# A nanobody against a MIP18 family-like protein

The target is a MIP18 family-like domain-containing protein from Spirochaetia, possibly one domain of it.

Target sequence: MSSLENSIDAKLRTILDPEVGLNIVDLGLVNRVSVKEGDIYIEMTLTSPGCPVGPLILEEVESTLKAEWPEYEVILSLVFDPPWSPERISQEGRKALQL

Starting nanobody (VHH): QVQLVETGGGLVQPGGSLKLSCAASGSISDFEWIGWYRQAPGKQRELVATMFSDGSTYSEDSVKGRFTISRDNAKNTVYLQMNSLKPEDTAVYYCNAADQEETLRMYWGQGTQVTVSS

Structure prediction before any mutation:
């Protein structure tokens, strides 16, 4: 990942899933971060398609990145194929949840 | 480009009721979700209630049992029935929706003021 993509990843790690209490990167909700010609692309998933806090998480991702990088367009994609599974939780996330 | 227009806000006494409407310029059946946020002065915007495309709903704990989200697909309108209003419900209420063809598009209305005061 580029230096900017690393910075975006770090910023995404400040965003929590309020039902789980884990940041969205360690929870495995972020599939891809890329930057192309003034656009930030984030491909995301949720723990389920009907996740009750999904709208809150996606709005927070958009607003947080736009506030930090106002010169960039933030472009989100929400995908559920393949579906999320607990194996997507990072090693750090598993430690934080005591799994 | 989808437009969302909120109506139905106003001044009401504690214990009163209001019904908010969010009229969409496009078909609401195409949204991944549509719902309501609110923002009180000096506070962050918070999620109030959401309706998902399959008709299932979510409401935050502080409004459960008092607020009900519903829709009328023929009118492309989502409603928030607010009962047993309390002063802490005072806020600007925003309609929010999202759709996705290739990328997620989120839309916001301009807001409608709800004031609960004696």
């Amino acid at each position: 990942m580029s230096s900017l993509e690393n910075s975006i990843d770090a910023k995404l790690r400040t965003i929590l899933d309020p039902e789980v209490g884990l940041n969205i990167v360690d929870l495995g909700l972020v599939n891809r971060v890329s930057v192309k010609e003034g656009d930030i692309y984030i491909e995301m998933t949720l723990t389920s398609p009907g996740c009750p806090v999904g709208p809150l998480i996606l709005e927070e991702v958009e607003s947080t990145l736009k506030a930090e990088w106002p010169e960039y367009e933030v472009i989100l994609s929400l995908v559920f194929d393949p579906p999320w599974s607990p194996e997507r939780i990072s090693q750090e996330g598993r430690k934080a949840l005591q799994l | 480009q989808v437009q969302l227009v909120e109506t139905g806000g106003g001044l009401v006494q504690p214990g009163g009721s209001l019904k908010l409407s969010c009229a969409a310029s496009g078909s609401i059946s195409d949204f991944e979700w549509i719902g309501w946020y609110r923002q009180a002065p000096g506070k962050q915007r918070e999620l109030v209630a959401t309706m998902f495309s399959d008709g299932s709903t979510y409401s935050e704990d502080s409004v459960k049992g008092r607020f009900t989200i519903s829709r009328d697909n023929a009118k492309n309108t989502v409603y928030l029935q607010m009962n047993s209003l309390k002063p802490e419900d005072t806020a600007v209420y925003y309609c929010n929706a999202a759709d996705q063809e290739e990328t997620l598009r989120m839309y916001w209305g301009q807001g409608t003021q709800v004031t609960v005061s004696s």

Residues are numbered sequentially along each chain, without an antibody scheme. All structures and binding outcomes here are computed, not measured.

The binder's Trp33 (CDR1) rests on target Pro55 and Leu58, Phe52 (CDR2) on target Pro52 and Pro55, and Tyr58 (CDR2) on target Pro52. In CDR3, Gln100, Thr103 and Leu104 follow the target strand from Ile75 to Leu78, while Met106 lies against helical target residues Leu58, Glu59 and Glu62. In the framework, Tyr37 hydrogen-bonds to the backbone of target Pro55, Arg45 forms a salt bridge with target Glu59, and Trp108 packs against that glutamate.

Each candidate carries replacements in the best design so far, initially this one, and is compared with it.

## CDR3 and the target strand

Is p.Tyr58Trp/p.Leu104Phe likely to harm binding? Yes, the predicted harm is large, and no reliable pose emerges. Binder Leu104 normally touches target Leu58 and Leu76 and shares a backbone hydrogen bond with the latter. Larger rings may crowd either site.

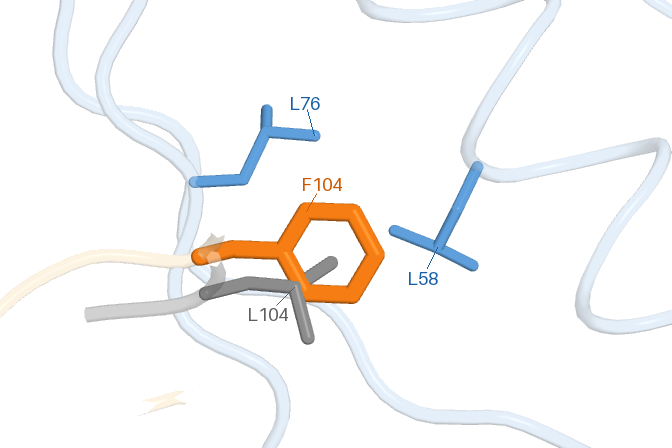
Binder p.Leu104Phe beside target Leu58 and Leu76, with the old side chain gray, the new one orange and target residues blue. The close-ups each come from a single predicted structure, whose polar contacts are dashed; some don't hold up in repeat predictions, and the text doesn't count them.

Should p.Thr103Gln/p.Leu104Val bind worse than the best design so far? Yes, it is predicted to. Gln103 still touches target Ile75. Val104 keeps the backbone bond but trades target Leu58 for Ser77, suggesting it is too short to reach the helix.

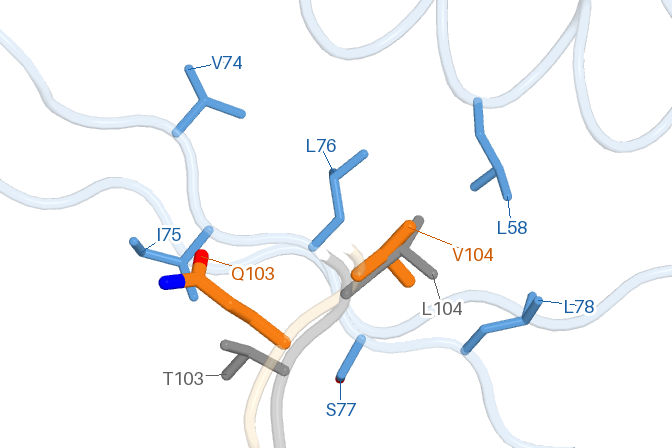
Binder p.Thr103Gln/p.Leu104Val near target Leu58, Ile75, Leu76 and Ser77.

## CDR1, CDR2 and the target's proline-rich stretch

Is p.Glu32Tyr/p.Phe52Leu/p.Asp99Arg positive, negative or null for affinity? Positive, by prediction, so it becomes the best design so far. Unlike the unengaged glutamate, Tyr32 hydrogen-bonds to target Pro49's backbone and packs against target Leu78, a plausible use of its hydroxyl and ring. Leu52 keeps target Pro55 and exchanges Pro52 for Gly50. Position 99 remains without steady contact. Binder Tyr37 swaps its hydrogen bond for contact with target Glu59, Thr50 gains target Pro55, and Tyr58 gains target Val53. No replacement can be credited alone.

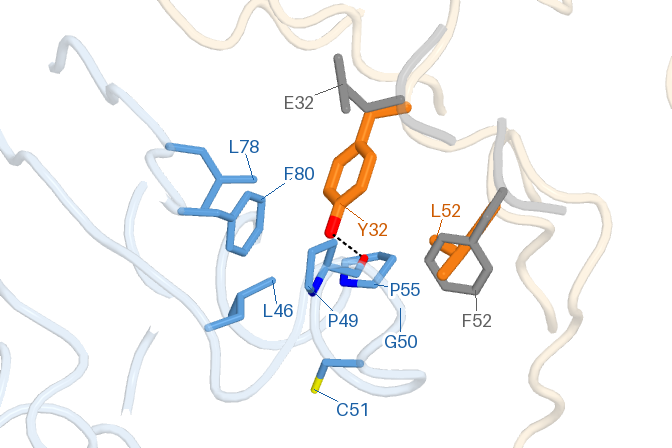
Binder p.Glu32Tyr/p.Phe52Leu near target Pro49, Gly50, Pro55 and Leu78.

Can p.Ser56Thr/p.Thr103Val out-bind the best design so far? No, it is predicted to fall far short, with no dependable pose. Binder Ser56 had no steady contact, while Thr103 lay against target Ile75. Valine mimics threonine's shape without the hydroxyl, but the contacts do not explain so large a drop.

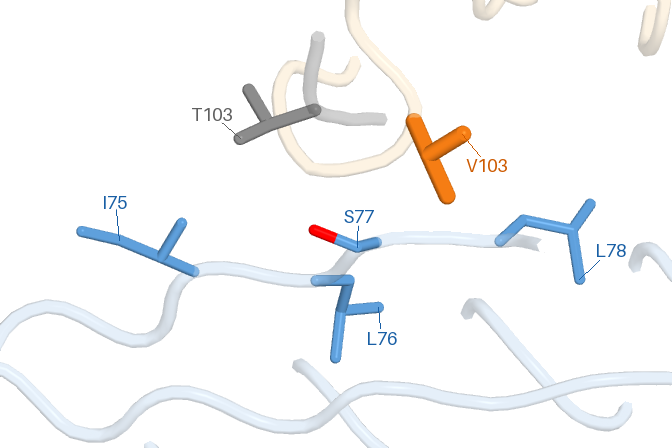
Binder p.Thr103Val, laid onto the earlier pose, near target Ile75 to Leu78.

Does p.Leu52Met/p.Glu102Lys change the binder's hold? Yes, the modelled hold weakens. Met52 retains target Pro55 but loses Gly50, perhaps fitting less snugly than branched leucine. Position 102 only grazes target Ser77 with either charge. Binder Tyr32 gains target Phe80, which does not compensate.

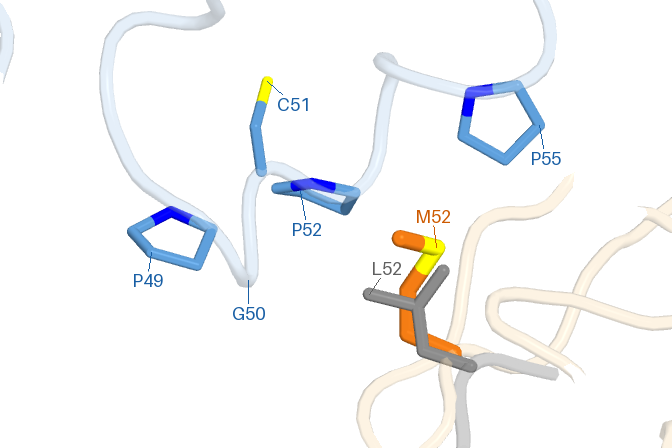
Binder p.Leu52Met near target Gly50 and Pro55.

Could p.Tyr58Trp/p.Thr103Pro/p.Leu104Tyr tighten the hold? No, a much looser hold is predicted, and the pose is uncertain. Proline restricts the backbone right beside binder Leu104's bond to target Leu76, and both new rings add bulk. Any of these could disturb the fit.

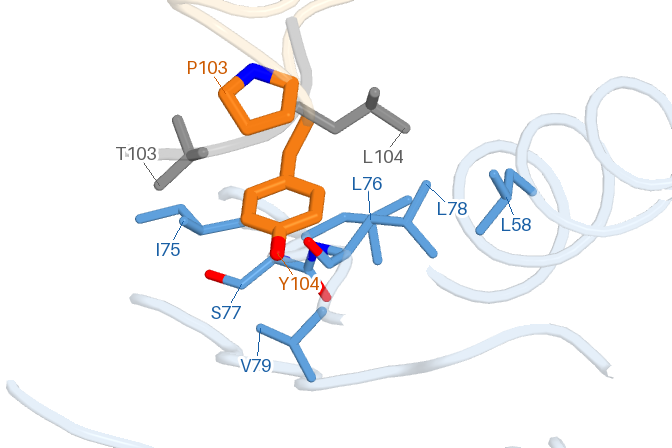
Binder p.Thr103Pro/p.Leu104Tyr, laid onto the earlier pose, near target Leu58, Ile75 and Leu76.

Is p.Tyr32Met/p.Leu52Asn likely to be harmful? Yes, binding is predicted to weaken. Met32 loses the bond to target Pro49 and only brushes Leu78. Polar Asn52 leaves target Pro55 and scarcely reaches Gly50, probably a poor match for this nonpolar patch. Binder Tyr58 and Met106 also release target Val53 and Glu62, respectively.

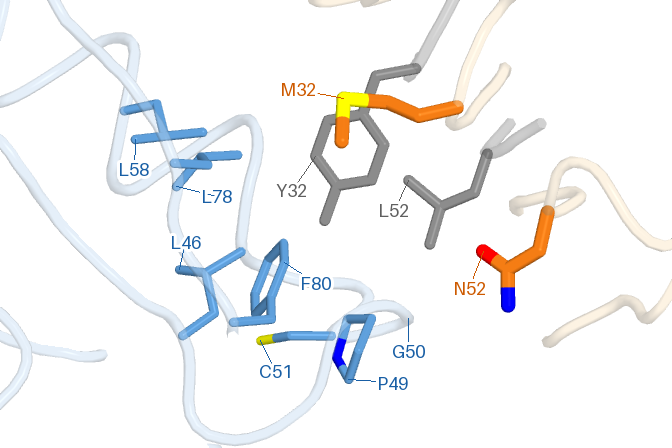
Binder p.Tyr32Met/p.Leu52Asn near target Pro49, Gly50 and Leu78.

Should p.Tyr32Trp/p.Glu102Ser/p.Leu104Met bind worse? Yes, far worse by prediction, with no trustworthy pose. Binder Glu102 was marginal, so the likelier causes are losing Tyr32's hydroxyl near target Pro49 or Leu104's fit between target Leu58 and Leu76.

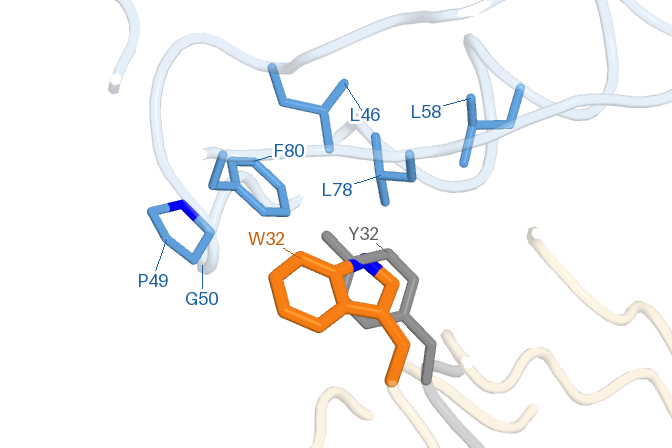
Binder p.Tyr32Trp near target Pro49, Leu78 and Phe80.

How does p.Tyr32Phe/p.Thr50Tyr/p.Tyr58Asn rate for affinity? Strongly negative, most likely, and the binder cannot be placed reliably. The candidate removes Tyr32's hydroxyl, adds bulk where CDR2's Thr50 meets target Pro55, and takes away the ring covering target Pro52 and Val53. These effects cannot be separated.

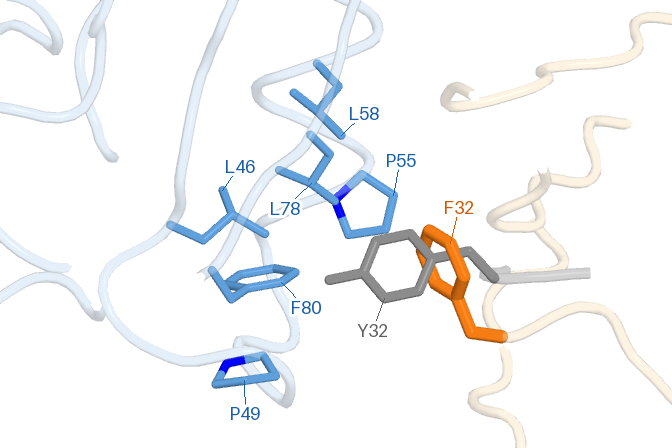
Binder p.Tyr32Phe near target Pro49 and Leu78.

Can p.Tyr32Phe/p.Leu52Lys out-bind the best design so far? No, its predicted binding is far weaker. Phe32 keeps target Leu78 but cannot hydrogen-bond to Pro49, and charged Lys52 merely skims target Gly50. The pose shifts, pulling binder Leu47 off target Leu56 and Thr50 off target Pro55, while Tyr37 moves onto those residues. A ring at 32 seems insufficient to hold the arrangement.

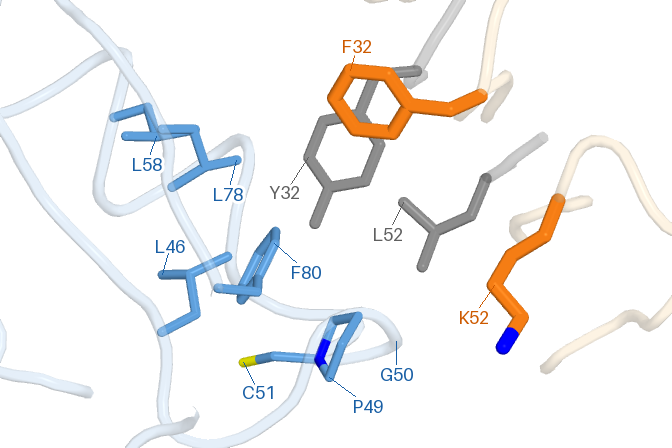
Binder p.Tyr32Phe/p.Leu52Lys near target Pro49, Gly50 and Leu78.

With p.Leu52Met/p.Tyr58Ile/p.Thr103Ile, does the binder hold on differently? Yes, it is expected to lose some hold. Ile103 keeps target Ile75, but the pose moves, and Met52 and Ile58 both touch only target Gly50. Their former contacts with target Pro55, Pro52 and Val53 vanish, suggesting that nonpolar character needs the matching shape.

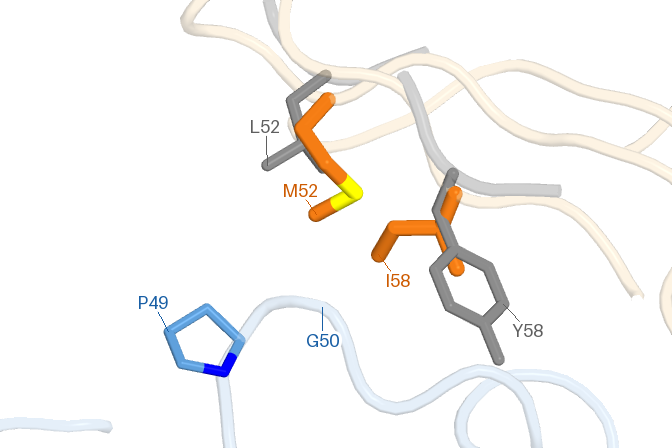
Binder p.Leu52Met/p.Tyr58Ile near target Pro49 and Gly50, with the old binder laid onto the new pose.

## Around target Leu78 and the neighbouring loop

Could p.Tyr58Gly/p.Gln100Met give a tighter hold? No, the computed hold is much looser, without a convincing pose. Glycine leaves no side chain to cover target Pro52 and Val53. Methionine lacks the amide with which binder Gln100 presumably bonds to target Leu78's backbone.

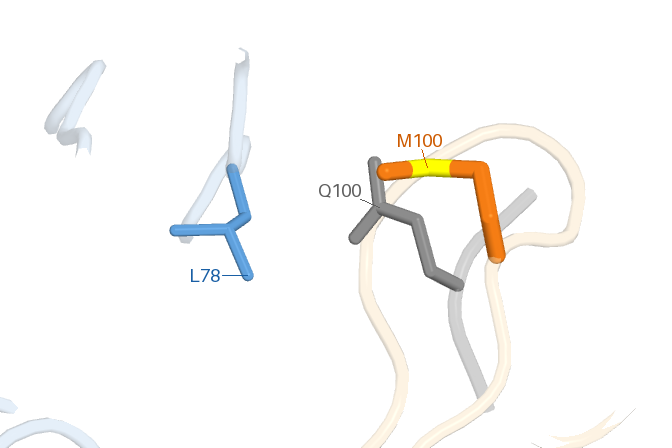
Binder p.Gln100Met beside target Leu78.

Is p.Tyr32Leu/p.Trp33Tyr likely to hurt binding? Yes, severely in the prediction, which gives no secure pose. Leucine cannot supply Tyr32's bond to target Pro49, and tyrosine may cover target Pro55 and Leu58 less fully than the broader Trp33.

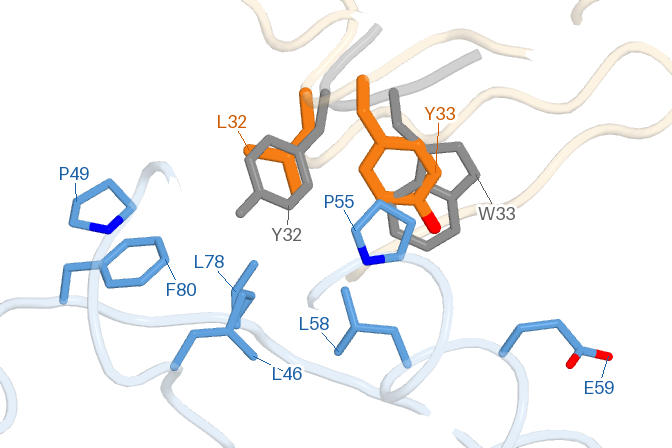
Binder p.Tyr32Leu/p.Trp33Tyr near target Pro49, Pro55, Leu58 and Leu78.

Should p.Tyr32Thr/p.Leu52Pro bind worse? Yes, it is predicted to bind far worse. Thr32 has a hydroxyl but makes no steady contact, so reach probably matters too. The binder's new proline only grazes target Gly50, Cys51 and Pro52, while binder Met106 loses target Leu58 and Glu62.

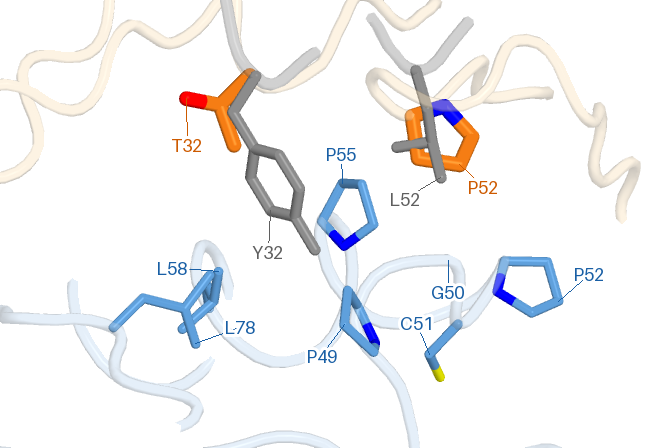
Binder p.Tyr32Thr/p.Leu52Pro near target Pro49 to Pro52, Pro55 and Leu78.

Is p.Tyr32Trp/p.Leu52Val positive, negative or null? Strongly negative for predicted affinity. Trp32 packs against target Leu78 and Phe80 but loses the Pro49 bond. Shorter Val52 only brushes target Pro49 and Gly50, and both it and binder Thr50 lose target Pro55. Extra aromatic surface apparently cannot offset these losses.

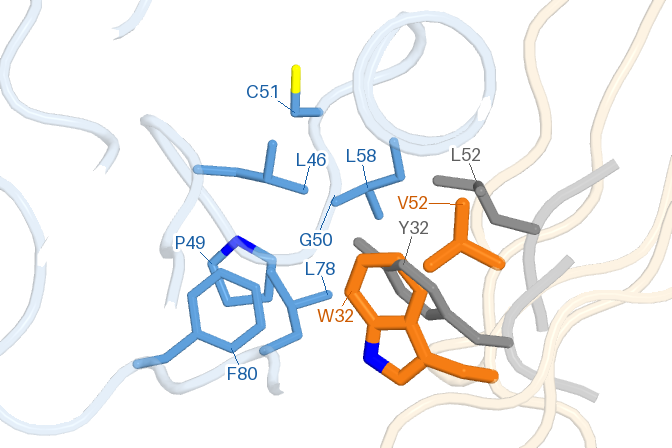
Binder p.Tyr32Trp/p.Leu52Val near target Pro49, Gly50, Leu78 and Phe80.

Can p.Tyr32Glu/p.Leu52Phe/p.Met106Arg out-bind the best design so far? No, it is predicted to trail badly and has no reliable pose. Positions 32 and 52 revert to their starting residues. Arginine might seem suited to target Glu59 and Glu62, but binder Met106 also covers target Leu58, where charge may be unwelcome.

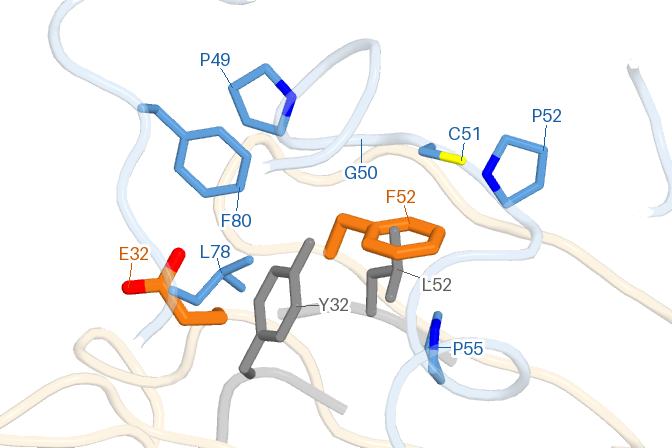
Binder p.Tyr32Glu/p.Leu52Phe near target Pro49, Gly50, Pro55 and Leu78.

Does p.Leu52Phe/p.Gln100Gly alter the hold? Yes, the modelled hold is much weaker. Phe52 keeps target Pro55 but loses Gly50, and Gly100 gives up both packing and hydrogen bonding at target Leu78. Binder Glu102 and Leu104 gain strand contacts, yet Tyr32's bond to target Pro49 disappears, suggesting that these anchors depend on one another.

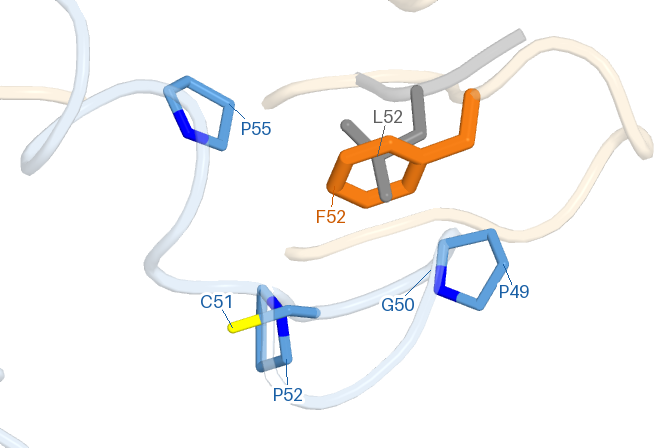
Binder p.Leu52Phe near target Gly50 and Pro55.

## The CDR2 rim and the strand's end

Could p.Ile34Val/p.Ser56Thr tighten the hold? Yes, a tighter hold is predicted, making this the best design so far. Position 34 in CDR1 has no steady target contact either way. Thr56 newly packs against target Pro52, plausibly through its added methyl, though Val34 may help indirectly. Thr56 also appeared in the poorly rated candidate with Val103, so its companions seem to matter.

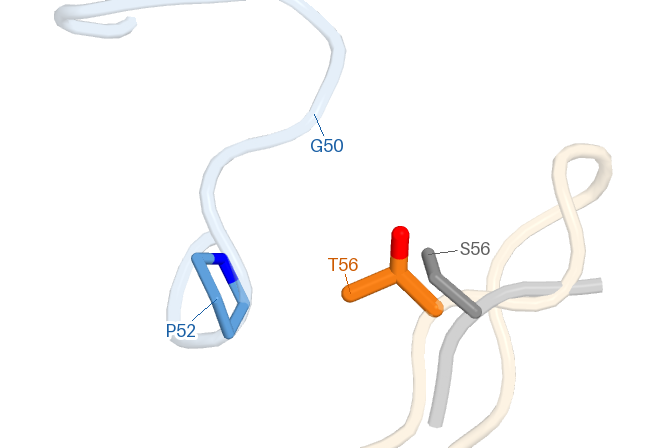
Binder p.Ser56Thr beside target Gly50 and Pro52.

Is p.Asp54Arg/p.Gln100Asn likely to harm binding? No, it is predicted to help, and both replacements are kept. In CDR2, Asp54 grazed target Gly50, whereas Arg54 has no steady contact. Asn100 preserves the packing and backbone hydrogen bond at target Leu78 with a shorter amide. The contacts do not explain the gain.

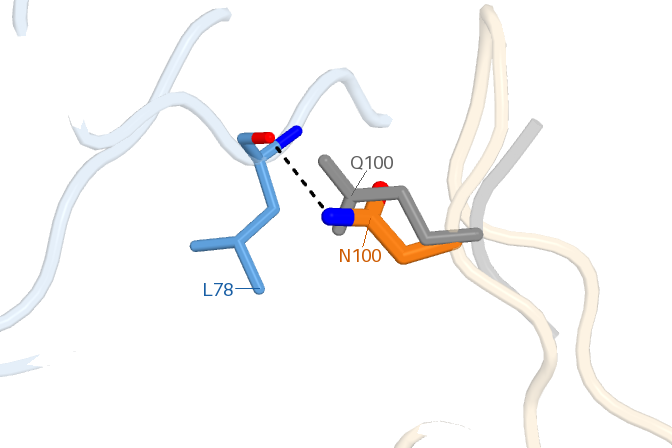
Binder p.Gln100Asn beside target Leu78.

## The whole interface

The best design overall carries p.Glu32Tyr/p.Ile34Val/p.Phe52Leu/p.Asp54Arg/p.Ser56Thr/p.Asp99Arg/p.Gln100Asn. It has a confidently modelled interface and is predicted to bind far better than the start.

Final sequence: QVQLVETGGGLVQPGGSLKLSCAASGSISDFYWVGWYRQAPGKQRELVATMLSRGTTYSEDSVKGRFTISRDNAKNTVYLQMNSLKPEDTAVYYCNAARNEETLRMYWGQGTQVTVSS

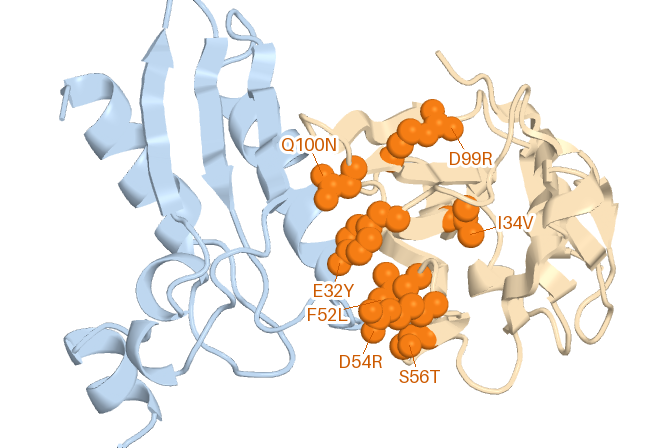
The final complex, with the target pale blue, the binder pale orange and side chains that differ from the start as orange spheres.

The predictions favor nonpolar packing anchored by hydrogen bonds to the target's backbone, though replacements always came in groups, so individual preferences are inferences. Binder position 32 does best with tyrosine, which reaches both target Pro49 and Leu78. Position 100 suits an amide at target Leu78, and Leu104 bridges target Leu58 and Leu76 while bonding to the strand beside Thr103.

Over the target's proline-rich stretch, the favored binder residues are a broad ring at 33, leucine at 52, small threonines at 50 and 56, and tyrosine at 58. Binder Met106 and framework Tyr37, Leu47 and Trp108 cover the target helix.

The predictions argue against removing Tyr32's hydroxyl or reach, making position 52 polar, shorter or bulkier, replacing Tyr58 or Thr103, resizing Leu104, losing the amide at 100, or putting a charge at 106.